A surface that mixes greasy patches with charged side chains asks two things of a binder: it must cover the nonpolar atoms, and it must leave the charges with either water or a suitable partner. This site on profilin-1, an actin-binding protein from Caenorhabditis elegans, posed that problem for a nanobody, with proline, valine and phenylalanine lying among lysine, arginine and glutamate.

Profilin sequence: MSGWNAYIDTMTAAAPSIKRCAIVGAADGSVWARTEADNVFKASEEELKTFVALFNDVTQVPAKGADIEGVHYVVPRTEESLIFGKKENTGFFAVKTKSAVLIAVYEGPNEVAAQVRKAVESMQTYLNNAGY

Starting nanobody: EVQLVESGGGLVQAGGSLRLFCAASGFTFSDYSMAWLRQAPGKRREWVALISYAGDYDYADSVKDRFTISRDNAKNTVSLQMNSLKPEDTAIYFCAALDSFDSGSTYDYDYWGQGTQVTVSS

Folding the sequences together gives this model.
């Protein structure tokens, strides 16, 4: 297992409501690791390039929302390095590190969102401290 | 004191229309994303529509093209225009607010209204 795949496993184990996730390069959206098999994270190269560019100014994102895996999400809230999106009973958290963007797509009511955020932010902190 | 007060509910025949309003007070309305949710008897509360503080919006697939969410920051209101109503739209409709900037560690709705009943007869 590559080192990046272990981080996918860590996030999905920490928050079982995460259904798909990925680690992508912050500069270009290139996929470093993702969930595979029946839970494949299916975002195109062009979509990911557009998505990671949202972190250039997160304050602009709530006006237009965000698209991941061909799904439009309303973005009711952002923070300096975090984007939160909602669609029906699903949502995502995305966080930026020095070199990467972590994306976790989850299912469940808003009550589970805190667990997903914690899992993704813990990995963000770990990767930043490791120089990524 | 924060208040969200829904109005505009009632009894309507299938195919008809209703407009729901939610009046907000006690907080800076323009900093909040606003949602409508509904709960039919014996069912889980479900998301109907969400409008961000900056104006993006979306709908549950079951109401898309029939319902329209809008907000008026000058009047501190969010509304839901409901057209082509069906009996399955019968529910209590709730207005909810989510702080878009800094409401702590939770990403759940901060405030809820008491709800307004919508009943669609066949």
């Amino acid at each position: 297992m590559s080192g990046w795949n272990a981080y996918i496993d860590t996030m999905t184990a920490a928050a079982p409501s995460i259904k798909r996730c990925a680690i992508v390069g912050a500069a270009d959206g290139s996929v470093w690791a993702r969930t595979e098999a029946d839970n494949v994270f299916k975002a195109s190269e062009e979509e990911l390039k557009t998505f990671v560019a949202l972190f250039n100014d997160v304050t602009q994102v709530p006006a237009k929302g965000a698209d991941i895996e061909g799904v439009h999400y309303v973005v009711p809230r952002t923070e300096e390095s975090l984007i939160f999106g909602k669609k029906e009973n699903t949502g995502f958290f995305a966080v930026k590190t020095k070199s990467a963007v972590l994306i976790a797509v989850y299912e469940g009511p808003n009550e589970v969102a805190a667990q997903v955020r914690k899992a993704v932010e813990s990995m963000q902190t770990y990767l930043n401290n490791a120089g990524y | 004191e924060v208040q969200l007060v829904e109005s505009g509910g009632g009894l309507v025949q299938a195919g008809g229309s209703l407009r729901l309003f939610c009046a907000a007070s006690g907080f800076t309305f323009s900093d909040y994303s606003m949602a409508w949710l509904r709960q039919a008897p014996g069912k889980r509360r479900e998301w109907v529509a969400l409008i961000s503080y900056a104006g993006d919006y979306d709908y549950a697939d079951s109401v898309k093209d029939r319902f329209t969410i809008s907000r008026d920051n000058a009047k501190n209101t969010v509304s839901l225009q409901m057209n082509s109503l069906k009996p399955e739209d019968t529910a209590i409709y709730f207005c909810a607010a989510l702080d878009s900037f800094d409401s702590g560690s939770t990403y759940d709705y901060d405030y809820w209204g008491q709800g307004t009943q919508v009943t669609v007869s066949s």

Every structure and binding outcome here was predicted by computer, and none was measured. Numbering runs sequentially along each chain, without an antibody scheme. Each trial made substitutions in the incumbent, the best nanobody so far.

The first trial made Ala54→Met and Asp56→Tyr in the binding loop CDR2. The alanine rested against profilin's Pro62 and Ala63, while the aspartate touched its Lys64 and hydrogen-bonded to its His72. Predicted binding was about the same, and the starting design stayed. Met54 met the same partners as alanine. Tyr56 spread over the target's Ala63, Lys64, Gly65 and Val74 but lacked the hydrogen bond, so wider coverage may merely have paid for a lost polar contact.

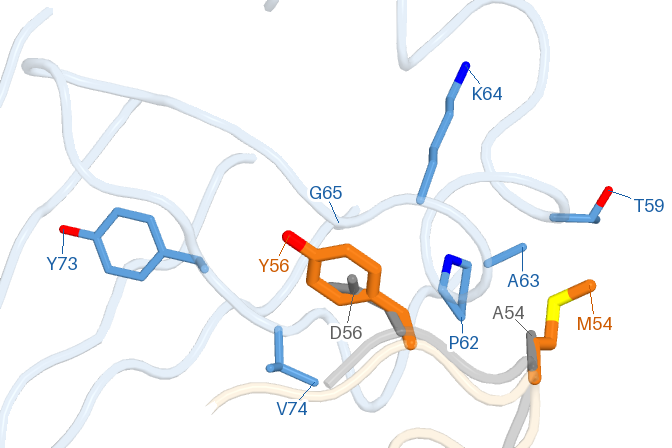
Asp56→Tyr and Ala54→Met, with old side chains in gray, new ones in orange, and target residues including Pro62, Ala63, Lys64 and Val74 in blue. Each close-up shows one of several predicted models, with close polar atoms joined by dashes; a bond that most other predictions lack is treated as absent in the text.

Next came Leu50→Trp in CDR2, with Leu98→Phe and Ser105→Asp in CDR3. Leu50 lay against profilin's Val74 and Lys86, Leu98 only grazed its Pro76, Arg77 and Phe84, and Ser105 brushed its Arg117. The variant was predicted to bind much as before and was set aside. Phe98 pressed on the residues leucine had grazed, Trp50 covered the target's Val74 and Pro76, and Asp105 skimmed its Ala114. However, the nanobody's Ser33 lost its hydrogen bond and packing with that proline. Gains and losses may have cancelled.

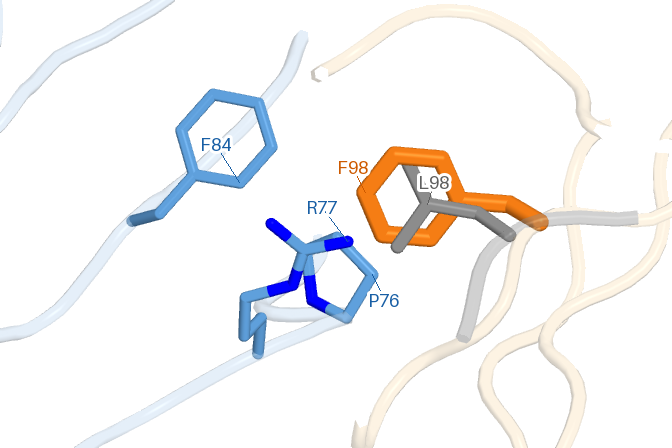
Leu98→Phe beside profilin's Pro76, Arg77 and Phe84.

The third trial paired Leu98→Phe with Thr106→Glu, also in CDR3. Like the leucine, the threonine had only slight contact with profilin's Arg77. This design was predicted to bind more tightly and became the incumbent. Phe98 again settled against the target's Pro76, Arg77 and Phe84, Glu106 found no steady partner, and the nanobody's Asp108 gained a hydrogen bond to profilin's Asn110. A flat aromatic ring plausibly filled space that leucine left open, though this trial alone could not separate the substitutions.

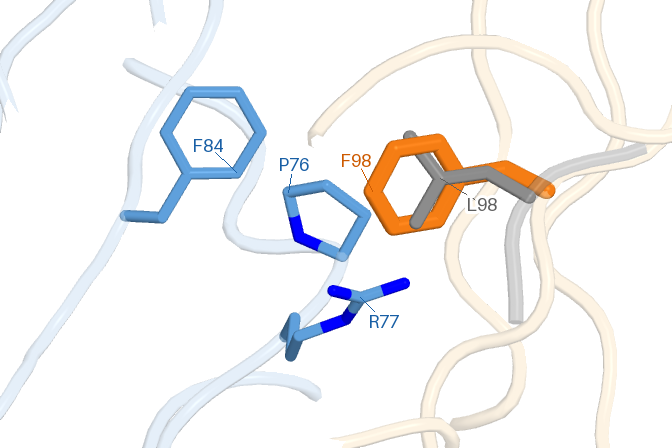
Leu98→Phe with target residues Pro76, Arg77 and Phe84.

On that background came Ala54→Ser, Ser105→Asp and Glu106→Thr. Ala54 touched profilin's Pro62 and Ala63, Ser105 now hydrogen-bonded to its Arg77, and Glu106 was unengaged. The prediction hardly moved, so the incumbent held. Ser54 kept alanine's contacts. Asp105 gave up the bond to the arginine, while the backbone of Thr106 made one, perhaps an even exchange.

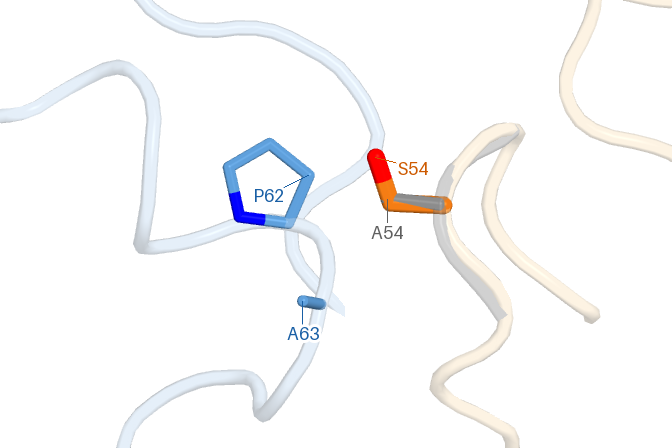
Ala54→Ser next to profilin's Pro62 and Ala63.

Ser105→His with Glu106→Thr again replaced the serine bonded to profilin's Arg77 and the idle glutamate. Predicted binding stayed level, and neither was kept. His105 both hydrogen-bonded to the arginine and leaned on it, and the Thr106 backbone bonded to it too. Possibly offsetting this, the nanobody's Asp102 and Asp108 lost hydrogen bonds to the target.

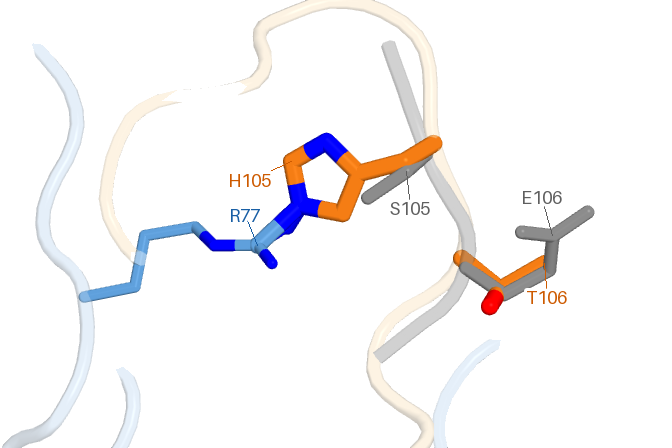
Ser105→His and Glu106→Thr around the target's Arg77.

The sixth trial combined Glu106→Thr with Ser103→Ala, at a CDR3 serine that just reached profilin's Glu79. It was predicted to bind about as tightly as the incumbent, which remained. Ala103 brushed the target's Arg77, and Thr106 its Ala113 and Ala114, contacts probably too faint to matter much.

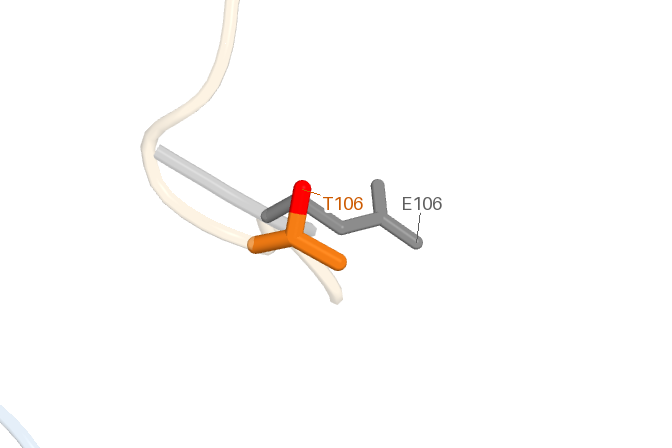
Glu106→Thr, with no target residue near enough to draw.

Ser100→Thr, Ser105→Asp and Glu106→Thr followed, all in CDR3. Ser100 hydrogen-bonded to the backbone of profilin's Pro76, and Ser105 to its Arg77. The result was predicted to bind more weakly and was dropped. Thr100 touched the proline without the hydrogen bond, and the nanobody's Phe98 lost its packing against the arginine. The other two substitutions had appeared in the neutral fourth trial, so suspicion fell on Thr100, whose extra methyl group may have turned its hydroxyl away.

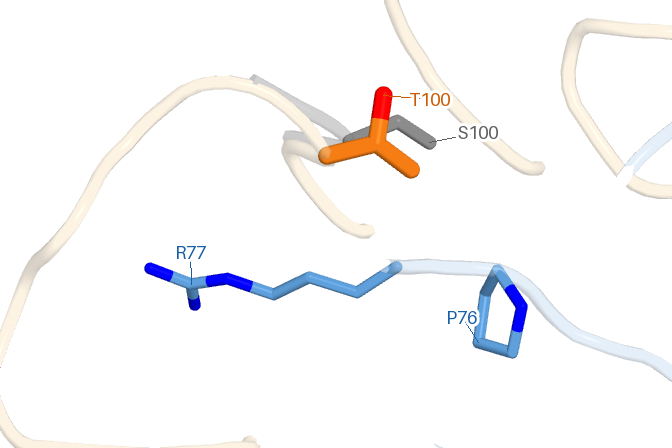
Ser100→Thr beside profilin's Pro76 and Arg77.

The eighth trial made Glu106→Thr alone, replacing the glutamate that had no lasting contact. Predicted to bind slightly more tightly, it became the incumbent. Thr106 only grazed profilin's Arg77, which hardly explains the gain. This design differed from the start by Leu98→Phe alone, so the phenylalanine could now take credit for the earlier advance. In the second trial, its companions had presumably masked that benefit.

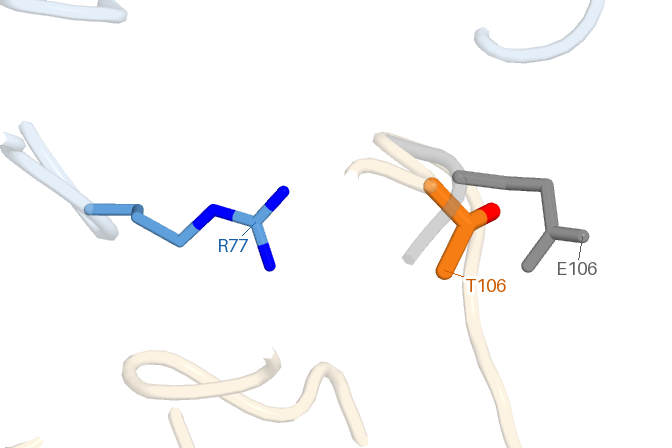
Glu106→Thr near the target's Arg77.

Ser105→Glu then changed a serine that, in this incumbent, lightly touched profilin's Arg77 and Arg117. There was no real change in predicted binding, and serine stayed. Glu105 merely skimmed the target's Ala114 and formed no salt bridge with either arginine. Having opposite charges in the neighborhood was apparently not enough.

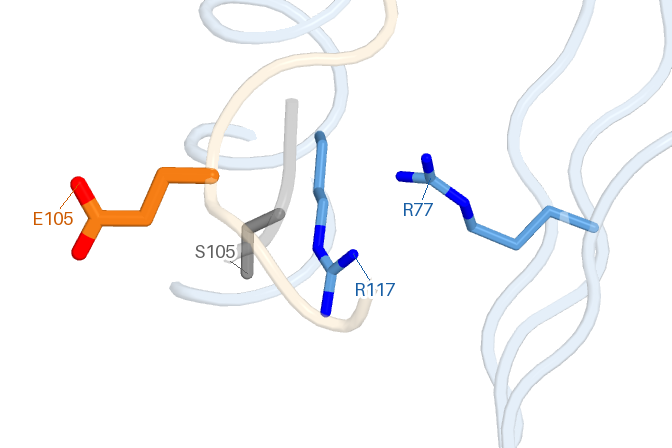
Ser105→Glu with profilin's Arg77 and Arg117.

Phe101→Tyr added a hydroxyl to a CDR3 ring in marginal contact with profilin's Arg77. The variant was predicted to bind more weakly and was discarded. Tyr101 had no stable target contact, although a few contacts appeared elsewhere. These changes do not account for the decline.

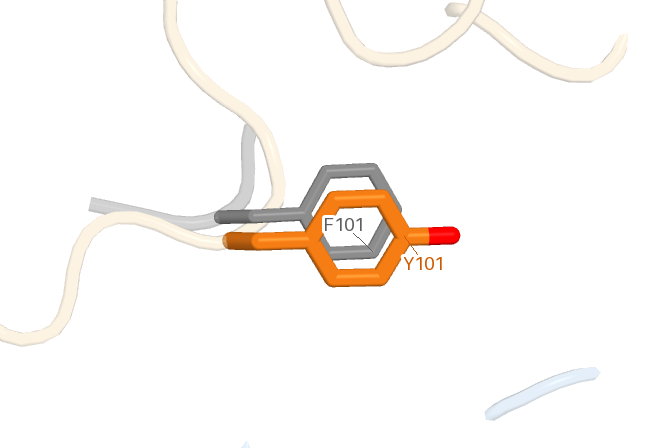
Phe101→Tyr, with no profilin residue close enough to show.

The eleventh trial made Leu50→Met and Tyr57→Phe in CDR2, plus Ser105→Asp. Leu50 sat on profilin's Val74, Tyr57 brushed its His72 and Val74, and Ser105 brushed the two arginines. Together they gave a new incumbent, predicted to bind more tightly. Met50 reached both Val74 and Pro76 on the target, while Phe57 and Asp105 stayed peripheral, and the nanobody's Tyr107 gained contact with profilin's Ala113. Flexible methionine may fit this nonpolar patch better than shorter leucine or bulky tryptophan, but it was never tested alone.

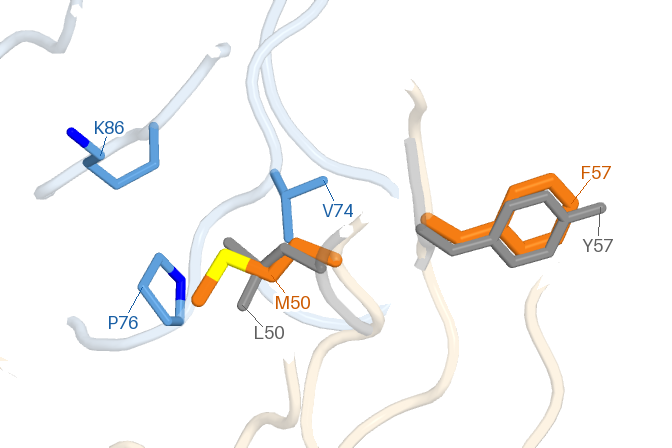
Leu50→Met and Tyr57→Phe with profilin's Val74, Pro76 and Lys86.

Met50→Leu and Phe57→Tyr were then joined by Asp99→Asn in CDR3. Met50 spanned the valine and proline, Phe57 lay at the margin, and the Asp99 backbone hydrogen-bonded to profilin's Arg77. Weaker binding was predicted, and the incumbent stood. Asn99 kept its backbone bond, but Leu50 no longer reached the proline, and the nanobody's Thr106 lost its own backbone bond to the arginine. Those losses, or the charge removed at position 99, could have been responsible.

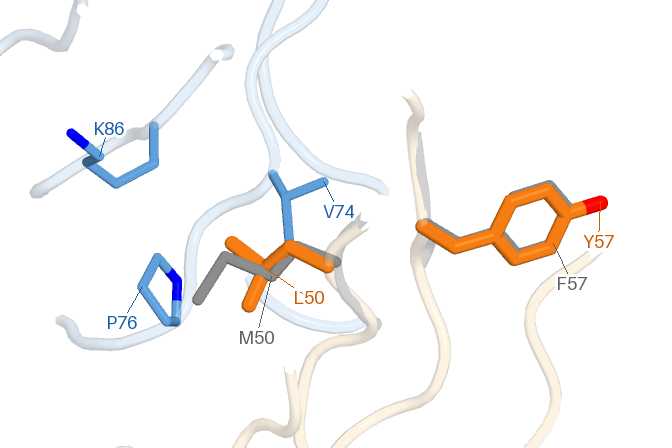
Met50→Leu and Phe57→Tyr beside target residues Val74, Pro76 and Lys86.

Another trial combined Met50→Leu and Phe57→Tyr with Asp105→Ala, where the aspartate had skimmed profilin's Ala114 and Arg117. It too was predicted to bind more weakly and was not kept. Ala105 just reached the target's Arg77, Leu50 again missed its Pro76, and the nanobody's Thr106 again lost its backbone bond. The repeated result suggested that the CDR2 pair mattered, without separating its members.

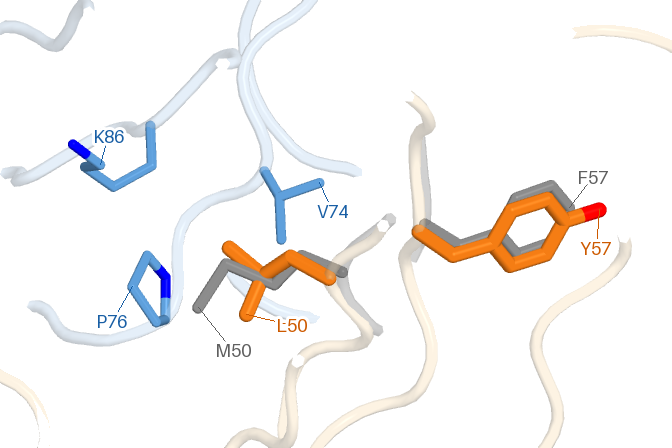
Met50→Leu and Phe57→Tyr in this variant, with profilin's Val74, Pro76 and Lys86.

The fourteenth trial made Ser52→Tyr and Asp56→Gln in CDR2, with Asp108→Asn in CDR3. The old residues all hydrogen-bonded to profilin, at the Pro62 backbone, His72 and Asn110 respectively. This variant was predicted to bind far more weakly and was rejected. It could not be placed reliably on the target, so no new contacts could be read. Tyrosine may have crowded a spot sized for serine, or disturbing several polar anchors at once may have been too much.

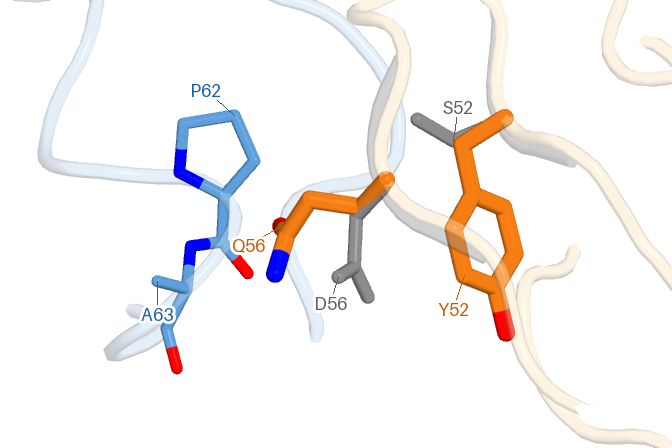
Asp56→Gln and Ser52→Tyr near profilin's Pro62 and Ala63, with the old nanobody overlaid on the new pose.

The best design was therefore the one from the eleventh trial, carrying Leu50→Met, Tyr57→Phe, Leu98→Phe and Ser105→Asp. It was predicted to bind far more tightly than the start, with a confidently modelled interface.

Final nanobody: EVQLVESGGGLVQAGGSLRLFCAASGFTFSDYSMAWLRQAPGKRREWVAMISYAGDFDYADSVKDRFTISRDNAKNTVSLQMNSLKPEDTAIYFCAAFDSFDSGDTYDYDYWGQGTQVTVSS

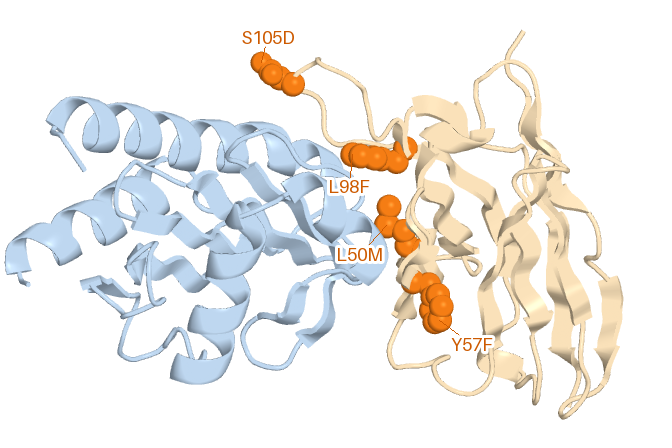
The final complex, with profilin in pale blue, the nanobody in pale orange, and side chains that differ from the start as orange spheres.

The predictions favored aromatic rings in CDR3. The clearest case was phenylalanine at nanobody position 98, against profilin's Pro76, Arg77 and Phe84. The nanobody's Tyr107, never varied, covered the target's Arg77, Phe84, Phe93, Ala113 and Arg117. Methionine at 50, over profilin's Val74 and Pro76, was favored in company with phenylalanine at 57 and aspartate at 105.

Around this core, the favored design kept small hydrogen-bonding residues: serines at 52 and 100 for the target's backbone, and aspartates at 56 and 108 for its His72 and Asn110. Aspartates at 58 and 61, also never varied, formed salt bridges with profilin's Lys87. The predictions argued against tyrosine at 101, probably against threonine at 100, and strongly against the combined replacement of 52, 56 and 108. Glutamate at the fringe positions 105 and 106 found no charged partner and brought no predicted benefit.